# Substitutions in a minibinder against a RelE/ParE family toxin

The target is a type II toxin-antitoxin system RelE/ParE family toxin.

Target sequence: MKLKVLPRAVRDLAGIHAYIGADNEAAADAVAARIKKSLVLITLRPEIGRPTPQSRIREHSVPGLPYVLPYRVRGETVEVLRVFHTSRERPSKWIG

Starting binder sequence: SEEARQRFLAQYAASLGIDFALDAEENGFNPDDYVVSGFEPDDISPEELAALAAAKRAAGRGGPEYRRIRRRLERRLRRLWRARQ

Computed backbone of the complex, before any changes:
């Protein structure tokens, strides 16, 4: 499988890094590293995410962190839609 | 400002793209299989990636050769990313 981090997910990651890094750059780097590890994991094992009401979209909870990775499989590619903080009000749909 | 936000996003996207490619190279995965939106698989050449990995092995991320190669690569990738938005 291939991984593609979509534009909104790139913006989400940048925002997380800026927010945490304002107080502690090392903590921001550590969080980013943990999220990247989960991104590799869902690419290697795309079936581990829980299904959602939106067809073909799954969610993976980043272990030990308050982040969820909604993703979809398109052909041979895992597309990461968001990097979403679980304390925020979830949208009714990840796409659309 | 929106320009400042776009510059920050370009830098972050470039850095992320390099990190994914380097990690894939170091772990025996194909770097072309791990792509950040706005980049193409061949945007980082095998030669550039090998040089960056070798510099990291020799003196780490803090070494002058690693920093030189990475900075040059980040500049180019920032331009590519912005041009494709």
């Amino acid at each position: 499988m291939k991984l593609k981090v979509l534009p909104r997910a790139v913006r989400d990651l940048a925002g997380i890094h800026a927010y945490i890094g304002a107080d502690n750059e090392a903590a921001a780097d550590a969080v980013a590293a943990r999220i990247k590890k989960s991104l590799v994991l869902i690419t290697l094992r795309p079936e581990i995410g829980r299904p959602t009401p939106q067809s073909r979209i799954r969610e993976h909870s980043v272990p030990g962190l308050p982040y969820v990775l909604p993703y979809r499989v398109r052909g041979e590619t895992v597309e990461v839609l968001r990097v979403f903080h679980t304390s925020r009000e979830r949208p009714s749909k990840w796409i659309g | 400002s929106e320009e400042a936000r776009q510059r920050f996003l370009a830098q972050y996207a470039a850095s992320l793209g390099i990190d994914f490619a380097l990690d894939a190279e170091e772990n025996g995965f194909n770097p072309d299989d791990y792509v950040v939106s706005g980049f193409e698989p061949d945007d980082i050449s095998p030669e550039e990636l090998a040089a960056l990995a070798a510099a990291k092995r020799a003196a780490g991320r803090g070494g002058p050769e690693y920093r030189r190669i990475r900075r040059r690569l980040e500049r180019r990738l920032r331009r590519l990313w912005r041009a494709r938005q």

Nothing here is measured: all structures and effects on binding are computed predictions.

## Step 1: L9F+D19L+D33T

In the starting design, the first parent, binder Leu9 contacts target Arg11, and Asp19 grazes target Lys36. Binder Asp33 meets target Lys2 and forms a backbone hydrogen bond with target Leu3. In the prediction, L9F+D19L+D33T appears to impair binding greatly. The variant cannot be placed reliably, so its contacts offer no explanation.

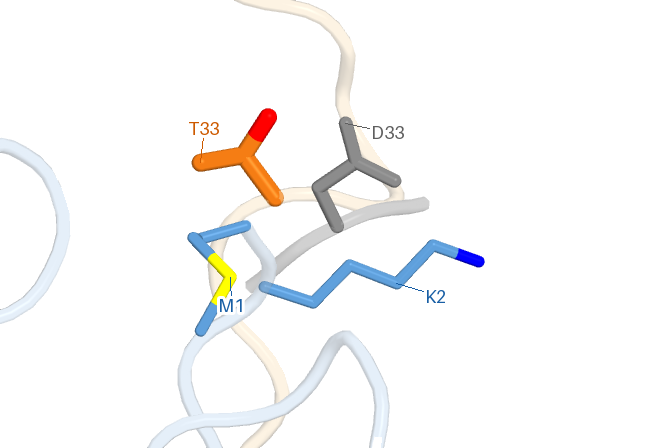
D33T beside target Met1 and Lys2, with the old side chain gray, the new one orange and target residues blue. Throughout, dashed lines are the polar contacts of just the one model drawn; only those that persist from model to model count as bonds in the text.

## Step 2: Y12F

Tyr12, on the binder's first helix, rests against target Leu13, Ala14 and His17. Y12F is predicted to make the design bind far worse. Only a hydroxyl is removed, but without a dependable pose the reason is unclear.

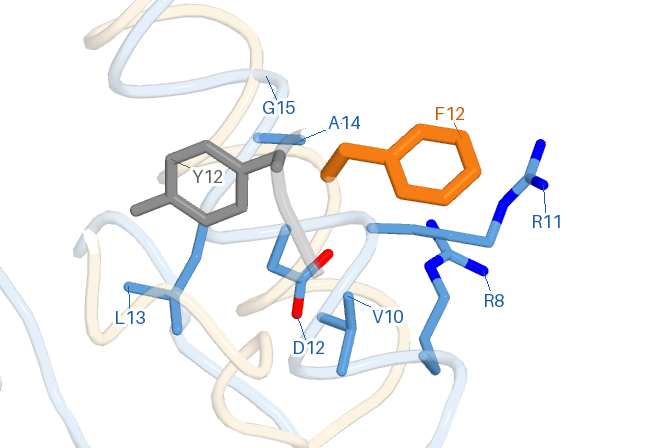
Y12F laid onto the parent's pose, near target Arg11, Leu13 and Ala14.

## Step 3: L9E+Y12F+D33E

Y12F comes with substitutions at binder Leu9 and Asp33, which touch target Arg11 and Lys2 respectively. This form is predicted to perform worse than the parent. Binder Glu9 meets target Val10, Phe12 meets target Leu13 and Lys36, and Glu33 brushes target Met1. A carboxylate against valine may be costly, though that effect is not isolated.

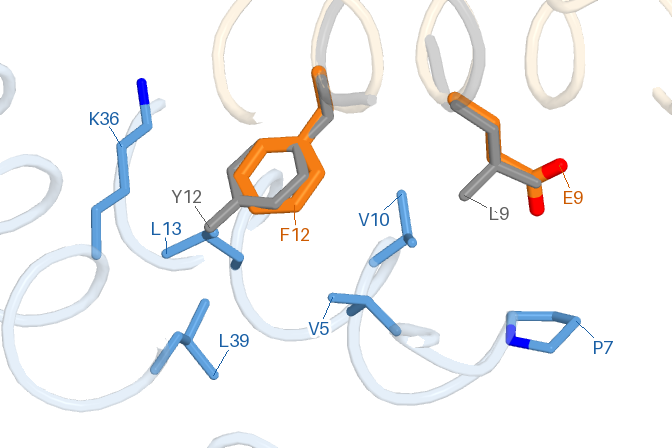
Y12F and L9E near target Val10, Leu13 and Lys36, with the parent laid onto the new pose.

## Step 4: Y12V+L16Y+V35T

Binder Tyr12 contacts target Leu13, which binder Leu16 only skims, while the Val35 backbone bonds to target Leu3 and Val5. Together the substitutions appear to weaken modelled binding severely. No reliable pose emerges to separate their effects.

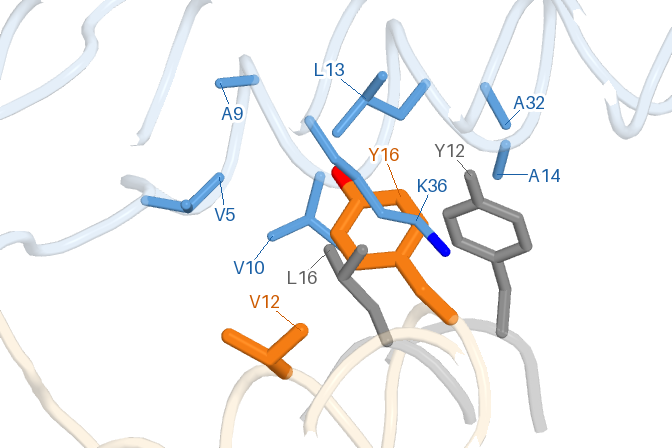
L16Y and Y12V laid onto the parent's pose, near target Leu13, Ala14 and Lys36.

## Step 5: Y12F+D33E+A59G

Binder Tyr12 and Asp33 sit by target Leu13 and Lys2 respectively, while Ala59, in a binder loop, has no lasting target contact. The combination is expected to make the design bind far worse. Its placement is uncertain, leaving the loss unexplained.

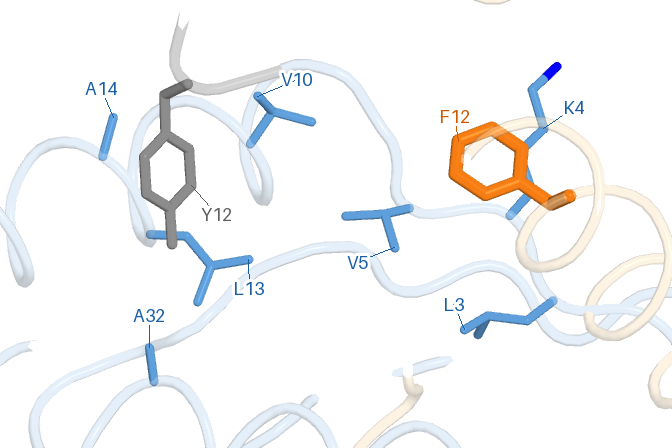
Y12F laid onto the parent's pose, near target Val10, Leu13 and Ala14.

## Step 6: Y12F+F20L+D33E

Y12F and D33E now accompany a substitution at binder Phe20, which lies against target Leu3, Lys36 and Leu39. This form is predicted to perform far better than the parent, and all three substitutions carry forward.

The binder shifts. Its Phe12 sits among target Leu13, Ala32, Lys36 and Leu39, its Leu20 meets target Val40, Thr43 and Leu44, and its Glu33 backbone bonds to target Met1. Binder Phe8 trades target Ala18 for Leu13, His17 and Ala32. Binder Leu9 and Arg5 leave target Arg11, separating two positive charges.

The new seating plausibly gives both rings better nonpolar surroundings. Since Y12F and D33E also occur in losing variants, F20L may enable the shift, but it is never tested alone.

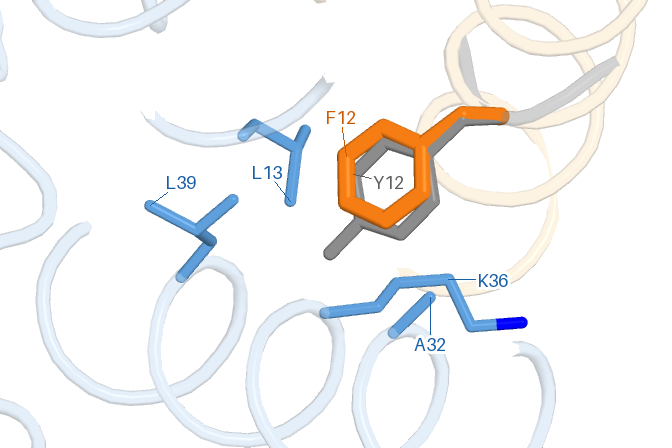
Y12F among target Leu13, Ala32, Lys36 and Leu39, with the previous parent laid onto the new pose.

## Step 7: F12V

The new parent's Phe12 spans target Leu13, Ala32, Lys36 and Leu39. F12V appears to impair predicted binding greatly. Binder Val12 reaches only target Ala14, and a shift returns binder Arg5 to target Arg11. Valine is probably too short to hold the parent's seating.

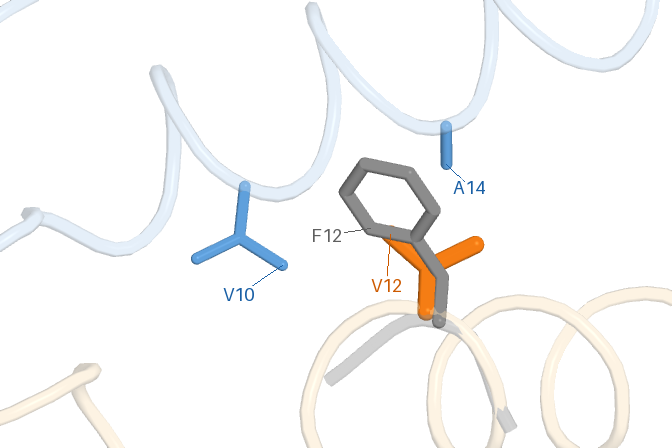
F12V near target Val10 and Ala14, with the parent laid onto the new pose.

## Step 8: L16S+N27I+F29L

Binder Leu16 now lies against target Leu3, Lys36 and Leu39. Binder Phe29 contacts target Leu44, and Asn27 grazes target Leu44 and Arg45. These substitutions make computed binding far worse, with no trustworthy pose. Serine would leave a nonpolar patch uncovered, although the other changes may contribute.

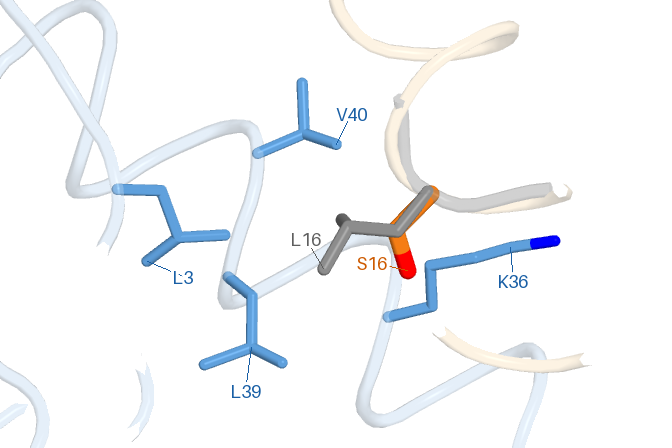
L16S beside target Leu3, Lys36, Leu39 and Val40.

## Step 9: F12M+L16F+D19L

Binder Phe12 and Leu16 both touch target Lys36 and Leu39, and binder Asp19 forms a salt bridge with that lysine. This form is predicted to perform far worse than the parent. The pose shifts: binder Phe16 takes over the former Phe12 site, Met12 lies against target Leu13, Ala14 and His17, and Leu19 touches target Lys36 without pairing its charge. Both the relocated ring and the lost bridge could matter.

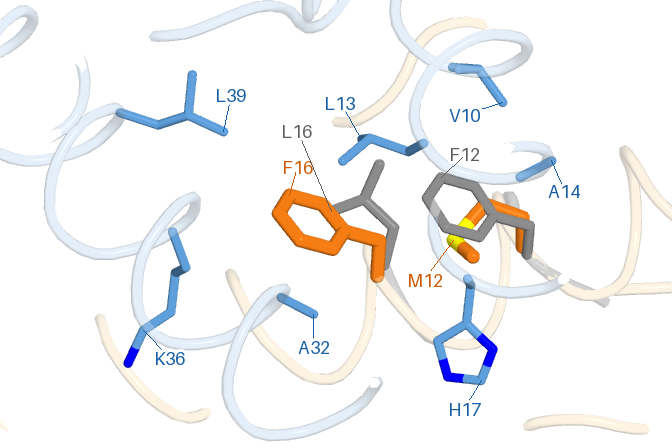
L16F and F12M near target Leu13, His17 and Lys36, with the parent laid onto the new pose.

## Step 10: D19W

Binder Asp19, the charge partner of target Lys36, changes alone. D19W appears to weaken modelled binding sharply. Binder Trp19 lies along target Lys36 and Lys37, while binder Phe8 and Phe12 both lose target Ala32 as the pose moves. The missing charge, the added bulk or both probably unseat the helix.

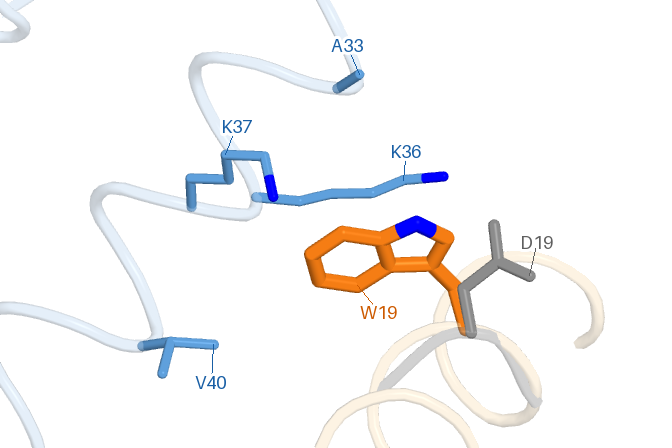
D19W near target Lys36 and Lys37, with the parent laid onto the new pose.

## Step 11: S15Y

Binder Ser15 hydrogen-bonds to target Lys36. S15Y is predicted to make the design bind far worse. Binder Tyr15 only brushes target Asp29, and a shift takes binder Phe8 off target Leu13, His17 and Ala32. Tyrosine keeps a hydroxyl but likely holds it too far out to replace serine's.

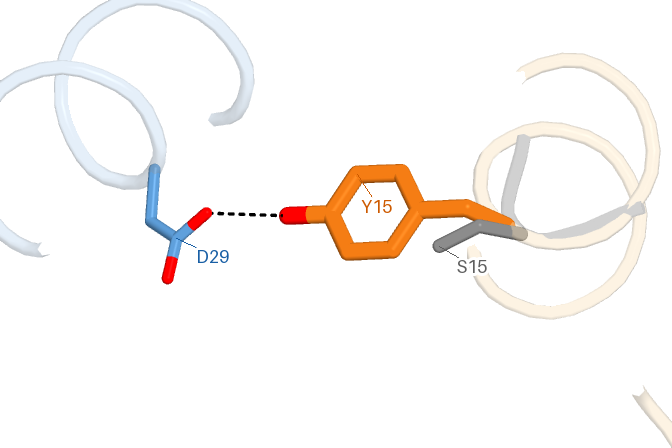
S15Y near target Asp29, with the parent laid onto the new pose.

## Step 12: A13F

Binder Ala13 makes no consistent contact with the target. The A13F form is predicted to perform better than the parent and carries forward. Binder Phe13 reaches target Val5 and Val10. Covering these nonpolar side chains seems to outweigh a lost backbone hydrogen bond between binder Val35 and target Met1.

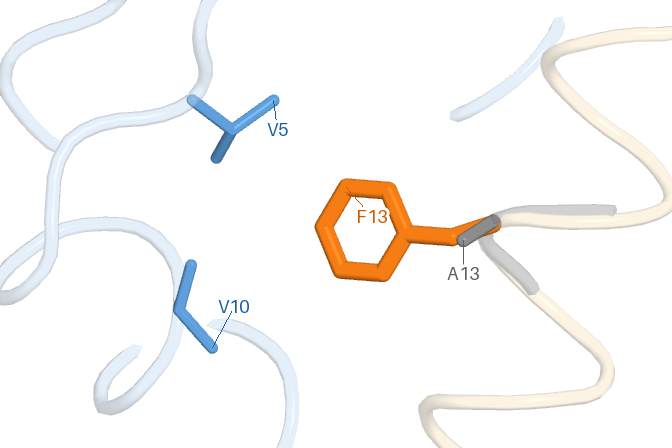
A13F beside target Val5 and Val10.

## Step 13: F8T+F12W+D23V

Binder Phe8 and Phe12 share target Leu13 and Ala32, while Asp23 rests against target Val40. The three substitutions appear to impair computed binding greatly. In a different pose, binder Trp12 contacts target Ile16, His17, Ala28 and Ala32, Thr8 skims target His17, and Val23 skims target Val5 and Val10. Removing one ring while enlarging its neighbor may spoil the fit.

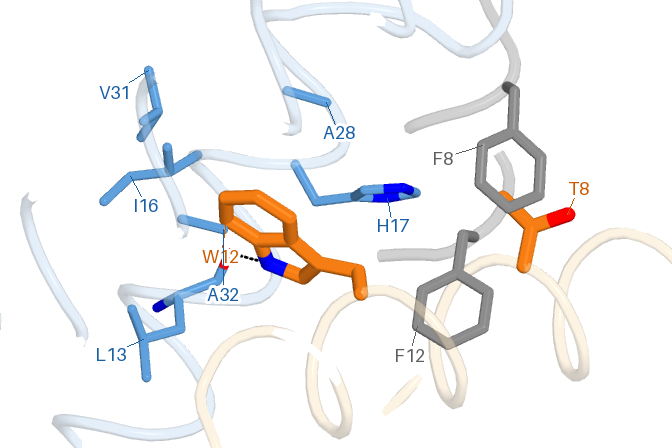
F12W and F8T near target Ile16, His17 and Ala32, with the parent laid onto the new pose.

## Step 14: S15D+Y34M+V36L

Binder Ser15 bonds to target Lys36. In the binder's loop, Tyr34 covers target Met1, Thr43 and Leu44, and Val36 grazes target Leu3. The combination is expected to make the design bind worse. Binder Leu36 meets target Leu3 more fully, but Asp15 hardly reaches target Lys36, Met34 loses target Met1, and Leu20 loses target Leu44. The losses presumably exceed the gain.

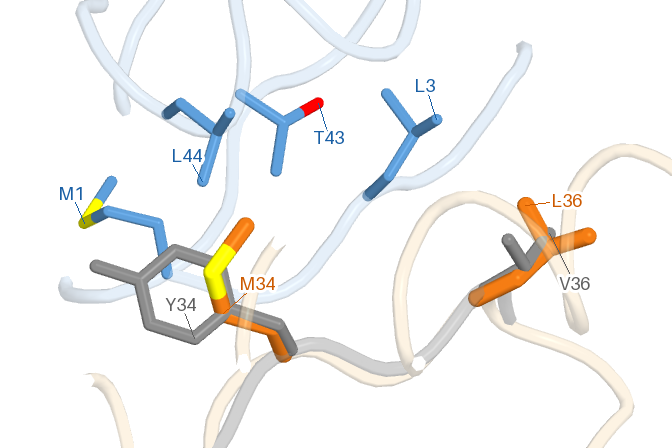
Y34M and V36L beside target Met1, Leu3, Thr43 and Leu44.

## Step 15: F8S+A24G+V35N

Binder Phe8 covers target Leu13, Ala14, His17 and Ala32. Binder Ala24 brushes target Leu44, and the Val35 backbone bonds to target Leu3. This form is predicted to perform far worse than the parent. It has no dependable pose, so the lost ring and a helix loosened by glycine remain only possible causes.

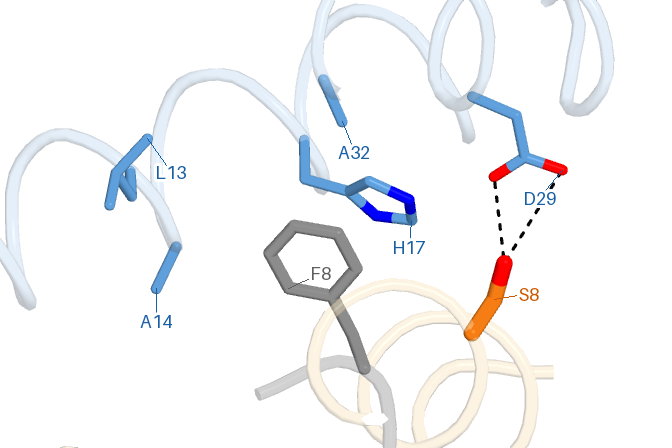
F8S beside target Leu13, Ala14, His17 and Ala32.

## Step 16: V35F

Binder Val35 holds target Leu3 through its backbone. V35F appears to have essentially no effect on predicted binding, and the parent stays. Binder Phe35 keeps that hydrogen bond and adds contact with target Lys2, suggesting that the backbone does most of the work here.

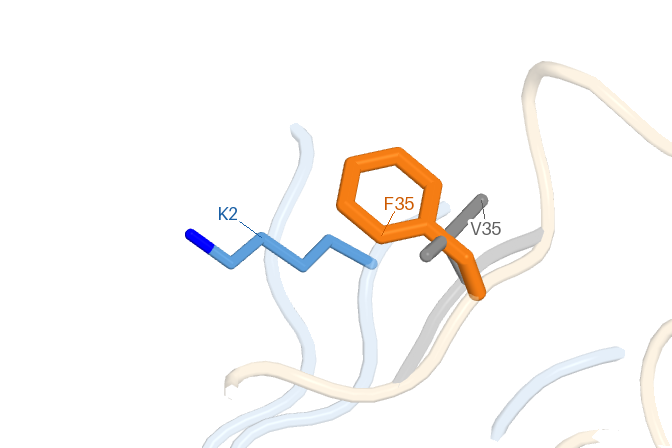
V35F beside target Lys2.

## Step 17: L20P+D23A+E33D

Binder Leu20 contacts target Val40, Thr43 and Leu44, Asp23 also touches target Val40, and the Glu33 backbone bonds to target Met1. These substitutions make modelled binding far worse, with no reliable placement. Proline lacks the amide hydrogen a helix needs and may distort this one, though its effect is not isolated.

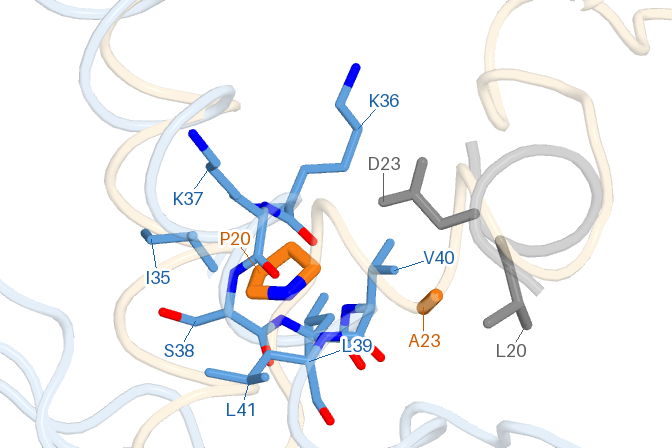
L20P and D23A laid onto the parent's pose, near target Lys36, Leu39 and Val40.

## The Y12F+A13F+F20L+D33E design

The best design comes from step 12. It is predicted to bind far better than the start, and its interface is modelled with confidence.

Final binder sequence: SEEARQRFLAQFFASLGIDLALDAEENGFNPDEYVVSGFEPDDISPEELAALAAAKRAAGRGGPEYRRIRRRLERRLRRLWRARQ

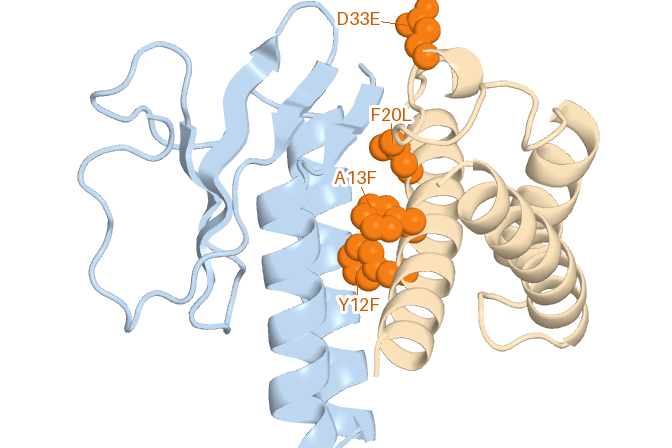
The whole final complex, with the target pale blue, the binder pale orange and the Y12F+A13F+F20L+D33E side chains as orange spheres.

## What this target wants from a binder

The predictions favor a binder helix with a broad nonpolar face. Phenylalanines at 8 and 12 gather around target Leu13 and Ala32, and another at 13 covers target Val5 and Val10. Leucine suits position 16, against target Leu3 and Leu39, and position 20, against target Val40, Thr43 and Leu44. Support for positions 8, 16 and 20 comes only from contacts and combined substitutions. Binder Phe12 depends on context, faring far worse than tyrosine when introduced alone.

Beside this face, the models favor small polar partners for target Lys36: serine at 15 and aspartate at 19. In the binder's loop, Phe29 and Tyr34 cover target Leu44, while the backbones of Glu33, Val35 and Ser37 pair with target Met1 or Leu3. Position 35 tolerates phenylalanine.

The predictions argue against valine at 12, bulky rings at 15 or 19 and, less certainly, small polar residues at 8 or 16 and proline or glycine within the helix. They also disfavor a seating that returns binder Leu9 to target Arg11 and pulls binder Phe8 off target Leu13 and Ala32.